# Fitting a helical minibinder to phosphoglycerate mutase

The target is phosphoglycerate mutase from *Staphylococcus kloosii*: MLYFIRHGQAEHNLNEPHNFDLKNPKLTKHGINQIKKLRMLFNNNTKIWCSPTVRTIESAQLISGTAQLNILDILGPRTFPHKICSMHNCDQLNFDLSSINISIIKLLNNVHPNDFTDEAFMNIFKNFIKNYVDEQYDHLFVTHDGVIATLFKYCNDVSLDRDSNNDLILYNEVHQFEMQNFFS

The starting binder has 64 residues: PGYLLKILLRNIKTRSPEDIKDLYEILVQSLRKQIKTGKKEDKKDLREELKKVKEVYKEYVKKQ

Backbone model:
């Protein structure tokens, strides 16, 4: 099973859109408490994948503890419905090397995930699922609302708008998908 | 059972009542979102899973 969650509340999420230009925003105290409630999603049969941002790495560590993190560039920030972002909250950490406790997978050849159309994004992500997602495990993806919105568009034919209150992807929402949702 | 229901059942015997309350609230919120944003053909199964999650938690609370 594949589970997708948004990172916990971070500094740029306070008084939106006021703080969107913060560089590498961290989890707030409230965001830490939100993510701690999600620890029950993780067990010894769970693989964890996270976006290369401070807030997603912090969220993944709070859930998995000392387990190996799989850093995956395609999980990075995306805007929705339109792919327009010039603010520093979209900046990704640059990783050059794997370490013992971190596995790094670069699928995008240093192109930002927001520079892909939803179709191109999903073609790359489907190939990742085919090659890296072992069905013997549950797979937890710690990511951003823009990635989850892309999954809703592709898998469910539902287009969300971040400026609509009814379309918000909230903290502590668990979005489940089956492998077959990607390969119809 | 649905996968969110499986997460509840996996944890309900080993976690504190406070943790199970937090998990329950997360799962209910998540299922309501999926019912709202899911495919029409999936909504019946999602509503049934939500009902089962609520029933499991209700019985858990009675036993506290």

The site spans a helix, a strand and nearby loops of the target. At one end, the binder's first two helices gather around target Lys37, Leu38, Met40 and Leu41, a largely nonpolar patch. The second helix then follows target residues 166 to 176, hydrogen bonding to their backbone, and ends beside target Phe152 and Asn156.

All structures and changes in binding described here are computed, with no measurement to confirm them. Each design is compared with the reference, the best design so far, beginning with the starting binder.

## 1. Ser30Thr

Ser30Thr gives a much poorer predicted binder. Both side chains sit against target Val174 in the middle of the binder's second helix and hydrogen bond to its backbone. Elsewhere, binder Leu4 loses target Val174, Asn11 stops packing against target Met40, and Ile26 trades target Asn172 for Leu41. Threonine's extra methyl group may crowd a close fit and shift the helices.

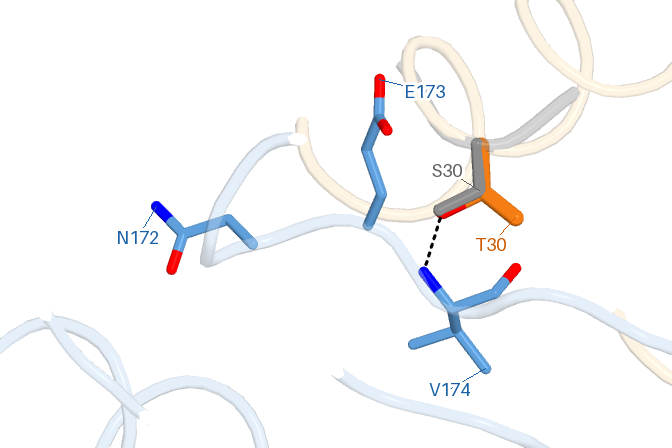
Ser30Thr beside target Asn172, Glu173 and Val174, with the old side chain gray, the new one orange and target residues blue. Throughout, dashed lines are the polar contacts of just the one model drawn; the description keeps to bonds found in a majority of the models.

## 2. Gln34Asn

With Gln34Asn, the design is a better predicted binder and becomes the reference. The shorter amide on the second helix keeps its hydrogen bond to the backbone of target Val174 but gives up target Gln176. Binder Lys36 also gains a salt bridge with target Asp167. Removing one methylene may let the helix settle more comfortably along the target.

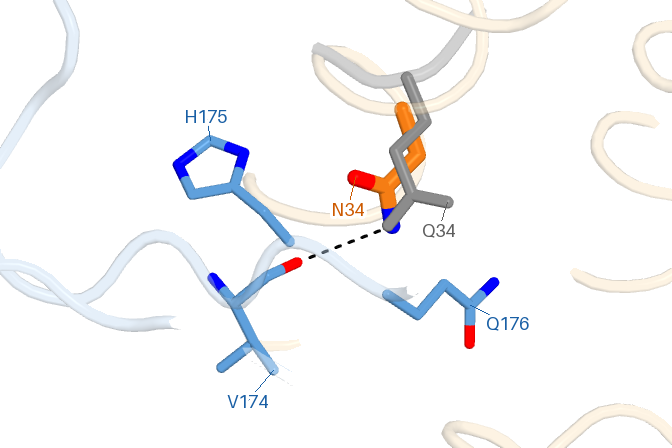
Gln34Asn with target Val174, His175 and Gln176.

## 3. Leu23Val + Gln29Lys + Leu46Phe

These substitutions leave predicted binding about the same, and none is kept. Binder Val23 touches target Leu41 as well as Met40, while Phe46, on the third helix, reaches target Gln176. Lys29 lies along target Leu170, Asn172 and Glu173 but lacks glutamine's bond to the backbone of target Tyr171. Binder Asn34 loses its backbone bond too, so added packing may offset lost hydrogen bonds.

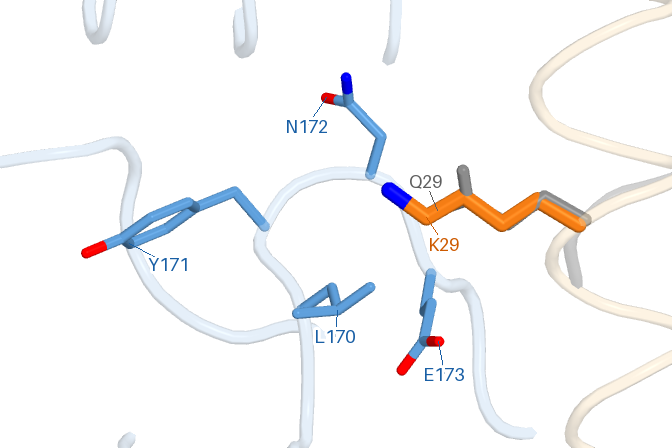
Gln29Lys alongside target Leu170, Tyr171, Asn172 and Glu173.

## 4. Ile7Met

Ile7Met makes a poorer predicted binder. Either residue, projecting from the first helix, rests on target Leu41, but with methionine the neighboring binder Arg10 loses its hydrogen bond to that leucine's backbone. The cost may come from disturbing a neighbor in this setting, since methionine itself suits a nonpolar patch.

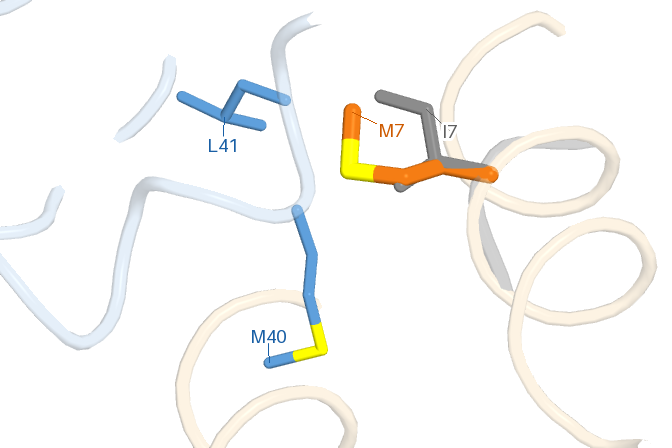
Ile7Met next to target Met40 and Leu41.

## 5. Leu23Asp + Gln29Lys + Ser30Tyr

This combination is a much poorer predicted binder, with no reliable placement on the target. Asp23 puts a charge where leucine covered target Met40, Lys29 removes the amide that bonded to target Tyr171, and Tyr30 puts a large ring where serine met target Val174. The buried charge and the bulk are plausible causes, though neither is tested alone.

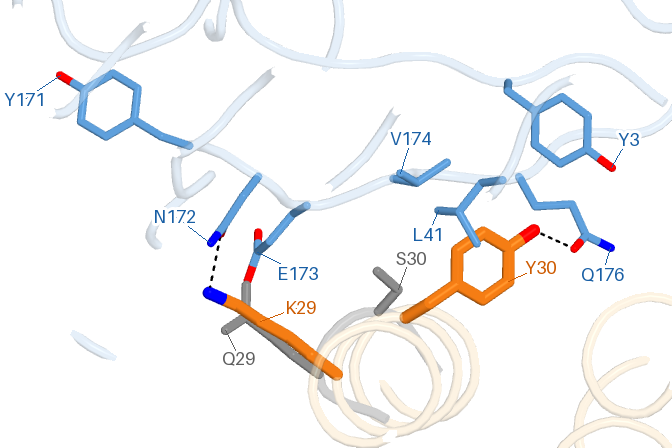
Ser30Tyr and Gln29Lys, with target residues including Tyr171, Glu173 and Val174.

## 6. Tyr3Arg + Ile7Thr + Lys33Asp

The result is a far poorer predicted binder whose bound position is uncertain. In the reference, binder Tyr3 lies against target Met1, Tyr3 and Asp138, and Ile7 covers target Leu41. Arginine and threonine make that face more polar, while Asp33 could be repelled by target Glu173. Any of these might contribute.

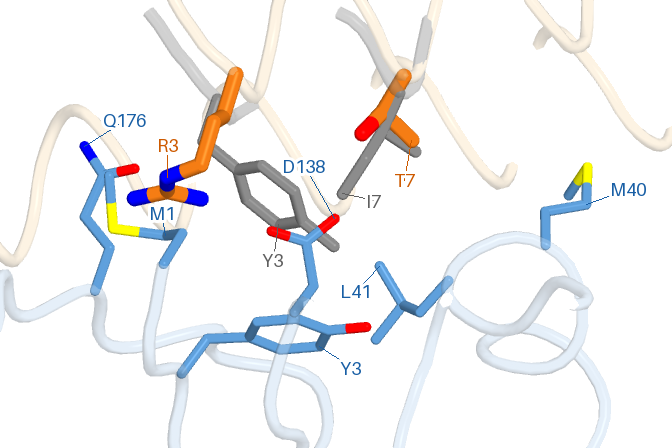
Tyr3Arg and Ile7Thr laid onto the reference pose, near target Met1, Tyr3, Leu41 and Asp138.

## 7. Arg10Phe

A poorer predicted binder comes from Arg10Phe. On the first helix, arginine touches target Asn43 and hydrogen bonds to the backbone of target Leu41. Phenylalanine keeps the first contact, but its ring cannot donate that hydrogen bond, which probably explains the decline.

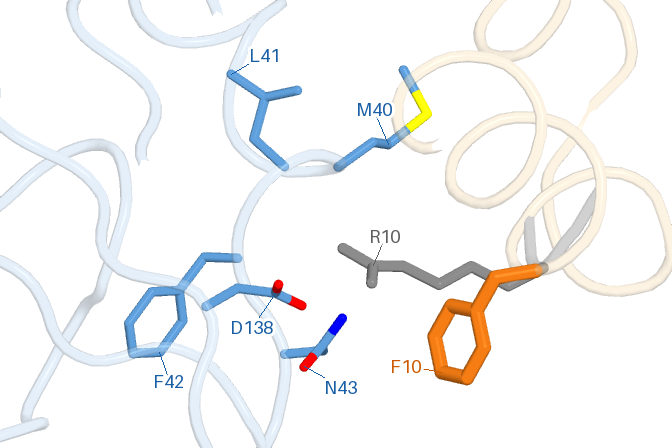
Arg10Phe near target Leu41, Phe42 and Asn43.

## 8. Lys33Ala

Lys33Ala is neither a better nor a poorer predicted binder, so the reference stands. Alanine still touches target Glu173, but lysine's contact with target His175 and its bond to the backbone of target Leu168 disappear. Binder Lys36 loses its salt bridge, while Asn34 gains a bond to the backbone of target Gln176. Either the lost contacts matter little or the new one compensates.

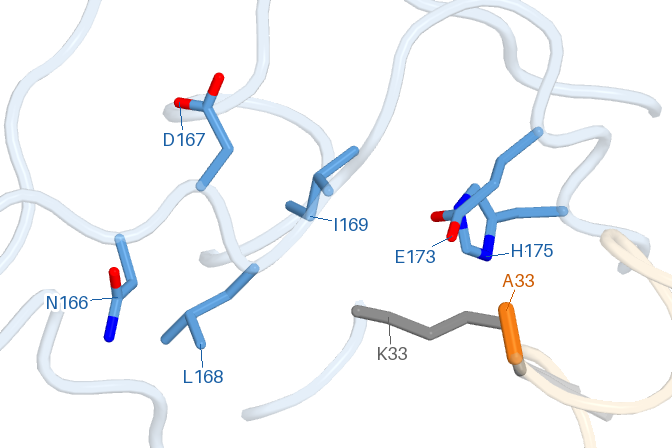
Lys33Ala among target Leu168, Glu173 and His175.

## 9. Lys33His + Asn34His + Lys39Ser

Together these yield a much poorer predicted binder. Binder His33 keeps the bond to target Leu168 and adds one to Glu173. His34 bonds to target His175 in place of the Val174 backbone, and Ser39, in the following loop, lets go of target Asn156. Binder Thr37 also loses its bond to Asn156, and Lys36 its salt bridge. Two adjacent rings or the shorter loop residue may unseat this end of the helix.

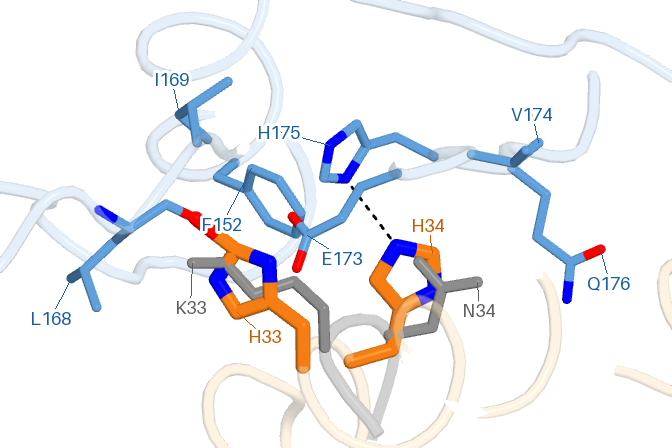
Lys33His and Asn34His facing target Leu168, Glu173, Val174 and His175.

## 10. Arg10Pro + Arg15Met + Leu23Phe

This design is a poorer predicted binder. Binder Met15 and Phe23 both stay on target Met40, but Pro10 has no lasting target contact, so the bond to the Leu41 backbone is gone. Binder Asn11 loses its hydrogen bond to target Met40, and Asp19 its contact there. Proline may also distort the first helix.

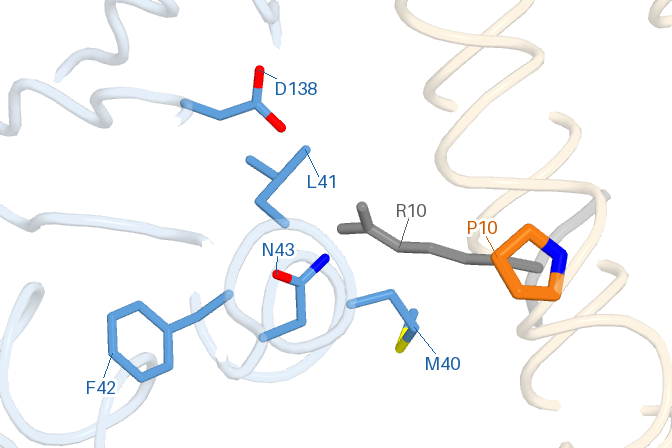
Arg10Pro with target Met40, Leu41 and Asn43.

## 11. Leu4Lys + Ile7Val + Asp19Asn

These changes produce a far poorer predicted binder, with no dependable model of the complex. Lys4 brings a charge where leucine met target Val174 and Gln176, Val7 offers less surface to target Leu41, and Asn19 removes a charge beside target Met40. Weakening the first helix's nonpolar face is a reasonable but unproven explanation.

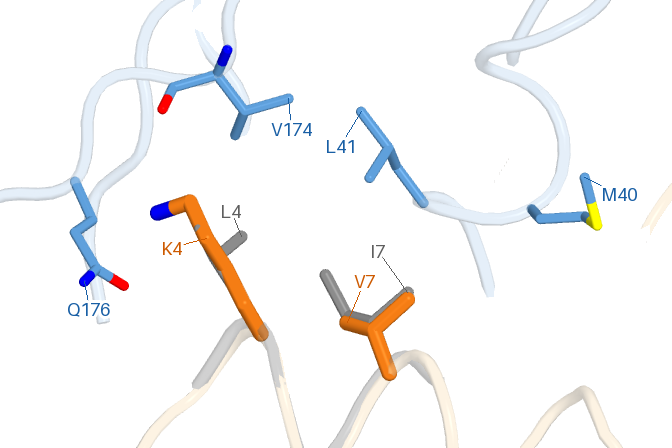
Leu4Lys and Ile7Val laid onto the reference pose, beside target Met40, Leu41, Val174 and Gln176.

## 12. Tyr3His + Lys33Leu + Lys39His

Here the outcome is a much poorer predicted binder. Binder His3 touches only target Met1, Leu33 cannot bond to target Leu168, and His39 leaves target Asn156 for the backbone of Cys155. Binder Gln29 and Asn34 also lose their bonds to the backbones of target Tyr171 and Val174. That loosening along the second helix may matter more than any single lost contact.

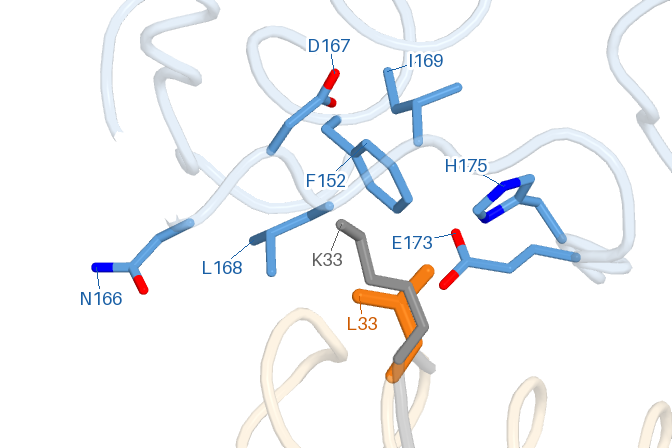
Lys33Leu near target Leu168, Glu173 and His175.

## 13. Asp19Leu + Leu23Ile + Gln29His

The trio makes a far poorer predicted binder. Locally it looks sensible: binder Leu19 stays on target Met40, Ile23 adds target Leu41, and His29 bonds to target Glu173 instead of the Tyr171 backbone. However, binder Asn11 and Arg15 both lose hold of target Met40, which may outweigh the gains.

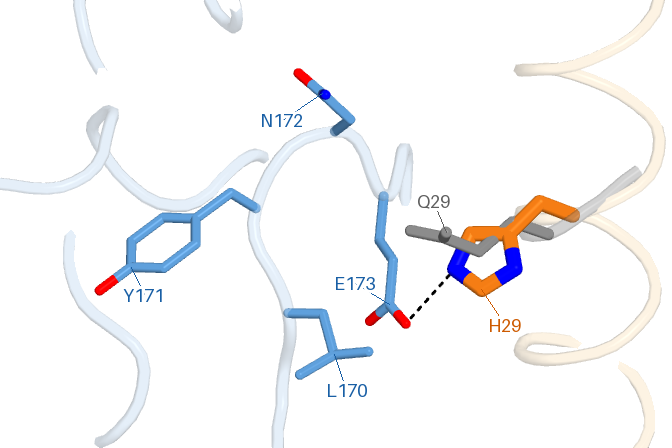
Gln29His beside target Leu170, Tyr171, Asn172 and Glu173.

## 14. Ile20Val

Predicted binding is essentially unchanged by Ile20Val, which is not carried forward. Neither side chain at this second-helix position makes a consistent target contact, so trimming a methyl group probably leaves the interface alone.

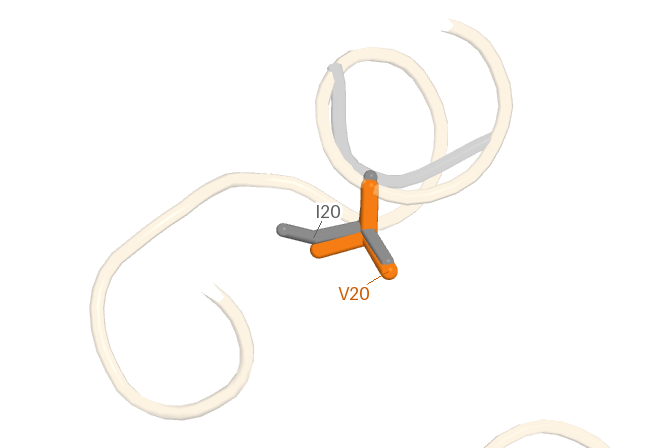
Ile20Val, with no target residue close enough to draw.

## 15. Gln29Asn + Lys33Phe + Gly38Ser

This set gives a poorer predicted binder. The shorter binder Asn29 misses the backbone of target Tyr171 and only grazes Glu173. Phe33 gains target Phe152 but forfeits the Leu168 bond, while loop residue Ser38, like glycine, just brushes target Asn156. Binder Asn34 also loses its bond to target Val174, so the new aromatic contact may not repay the missing hydrogen bonds.

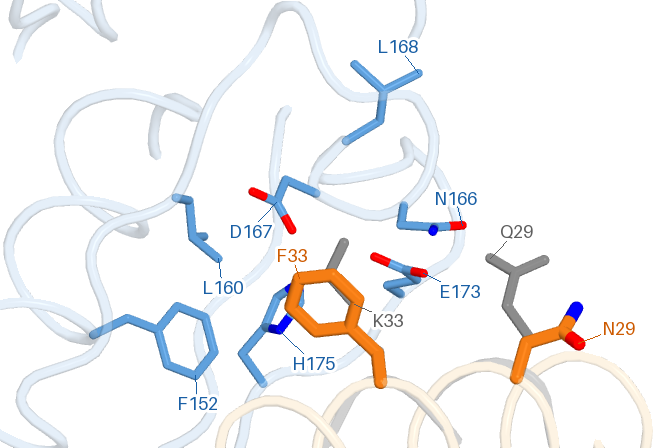
Lys33Phe and Gln29Asn, with target residues including Phe152, Glu173 and His175.

## 16. Tyr3Gln + Leu23Val + Thr37Phe

This design is a better predicted binder, and all three substitutions enter the reference. At the end of the second helix, Phe37 keeps threonine's contact with target Phe152 and its backbone bond to Asn156, and also reaches target Leu160 and Asp167. Binder Val23, Ile26 and Leu27 all gain target Leu41, and Asp22 forms a salt bridge with target Lys37. Gln3 retains only target Met1.

The new ring plausibly covers nonpolar surface that threonine could not. Val23 comes with similar gains in design 3 without a net benefit, which hints at Phe37, but the credit cannot be assigned.

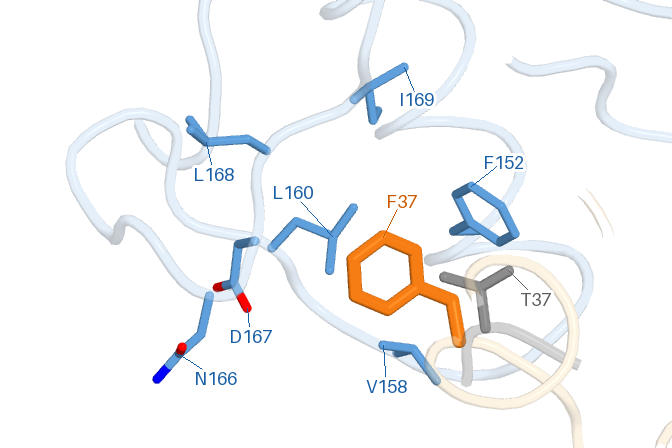
Thr37Phe among target Phe152, Val158, Leu160 and Asp167.

## 17. Gln3His + Ile7Met + Lys33Ala

A better predicted binder results, and it becomes the reference. Binder His3 stays on target Met1, while Met7 spreads across target Tyr3, Leu41 and Phe42. Ala33 keeps only a nonpolar contact with target Glu173. Its neighbors exchange partners: Gln29 drops its bond to target Glu173 for the backbones of Tyr171 and Asn172, and Asn34 drops target His175 for the Val174 backbone.

On an earlier reference, Ile7Met alone is unfavorable and Lys33Ala is neutral. Here methionine reaches more of the target and binder Arg10 keeps its bond, which suggests that the surroundings decide a substitution's value.

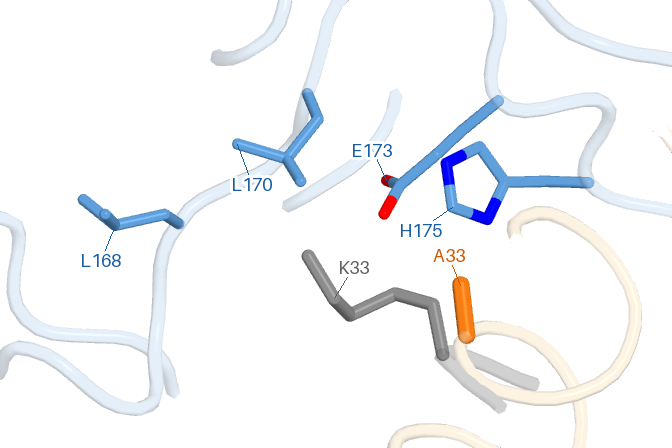
Lys33Ala with target Leu168, Leu170, Glu173 and His175.

## What the predictions favor

Design 17 is the best overall and a much better predicted binder than the start. It carries Tyr3His + Ile7Met + Leu23Val + Lys33Ala + Gln34Asn + Thr37Phe.

Its sequence is: PGHLLKMLLRNIKTRSPEDIKDVYEILVQSLRANIKFGKKEDKKDLREELKKVKEVYKEYVKKQ

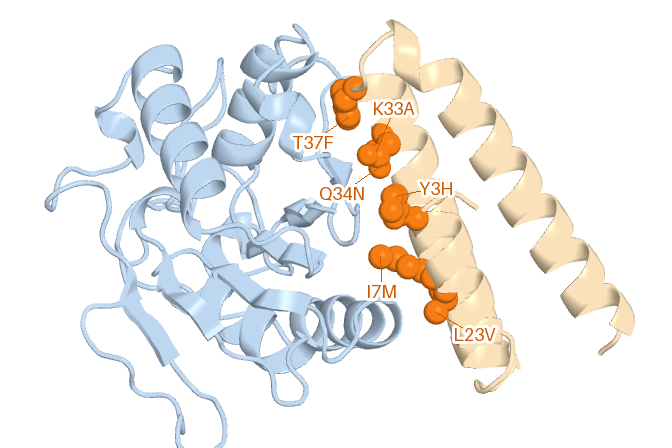
The final complex, with the target pale blue, the binder pale orange and side chains that differ from the start as orange spheres.

The predictions favor nonpolar packing at both ends of the site. Binder Met7, Val23, Ile26 and Leu27 cover the patch around target Leu38, Met40 and Leu41, while an aromatic ring at binder position 37 meets target Phe152 and Leu160.

They also favor polar side chains sized to reach the target's backbone: binder Arg10 and Asn11 at target Leu41 and Met40, and binder Gln29, Ser30 and Asn34 along target residues 171 to 176. Single substitutions support arginine at 10, serine at 30 and the shorter amide at 34. Binder position 33 can be as small as alanine, and position 20 tolerates valine.

The changes to avoid are extra bulk at binder position 30 and loss of the hydrogen bond donor at 10. Combined substitutions also argue, less firmly, against charge at 4 or 23, a polar residue at 7 and proline in the first helix.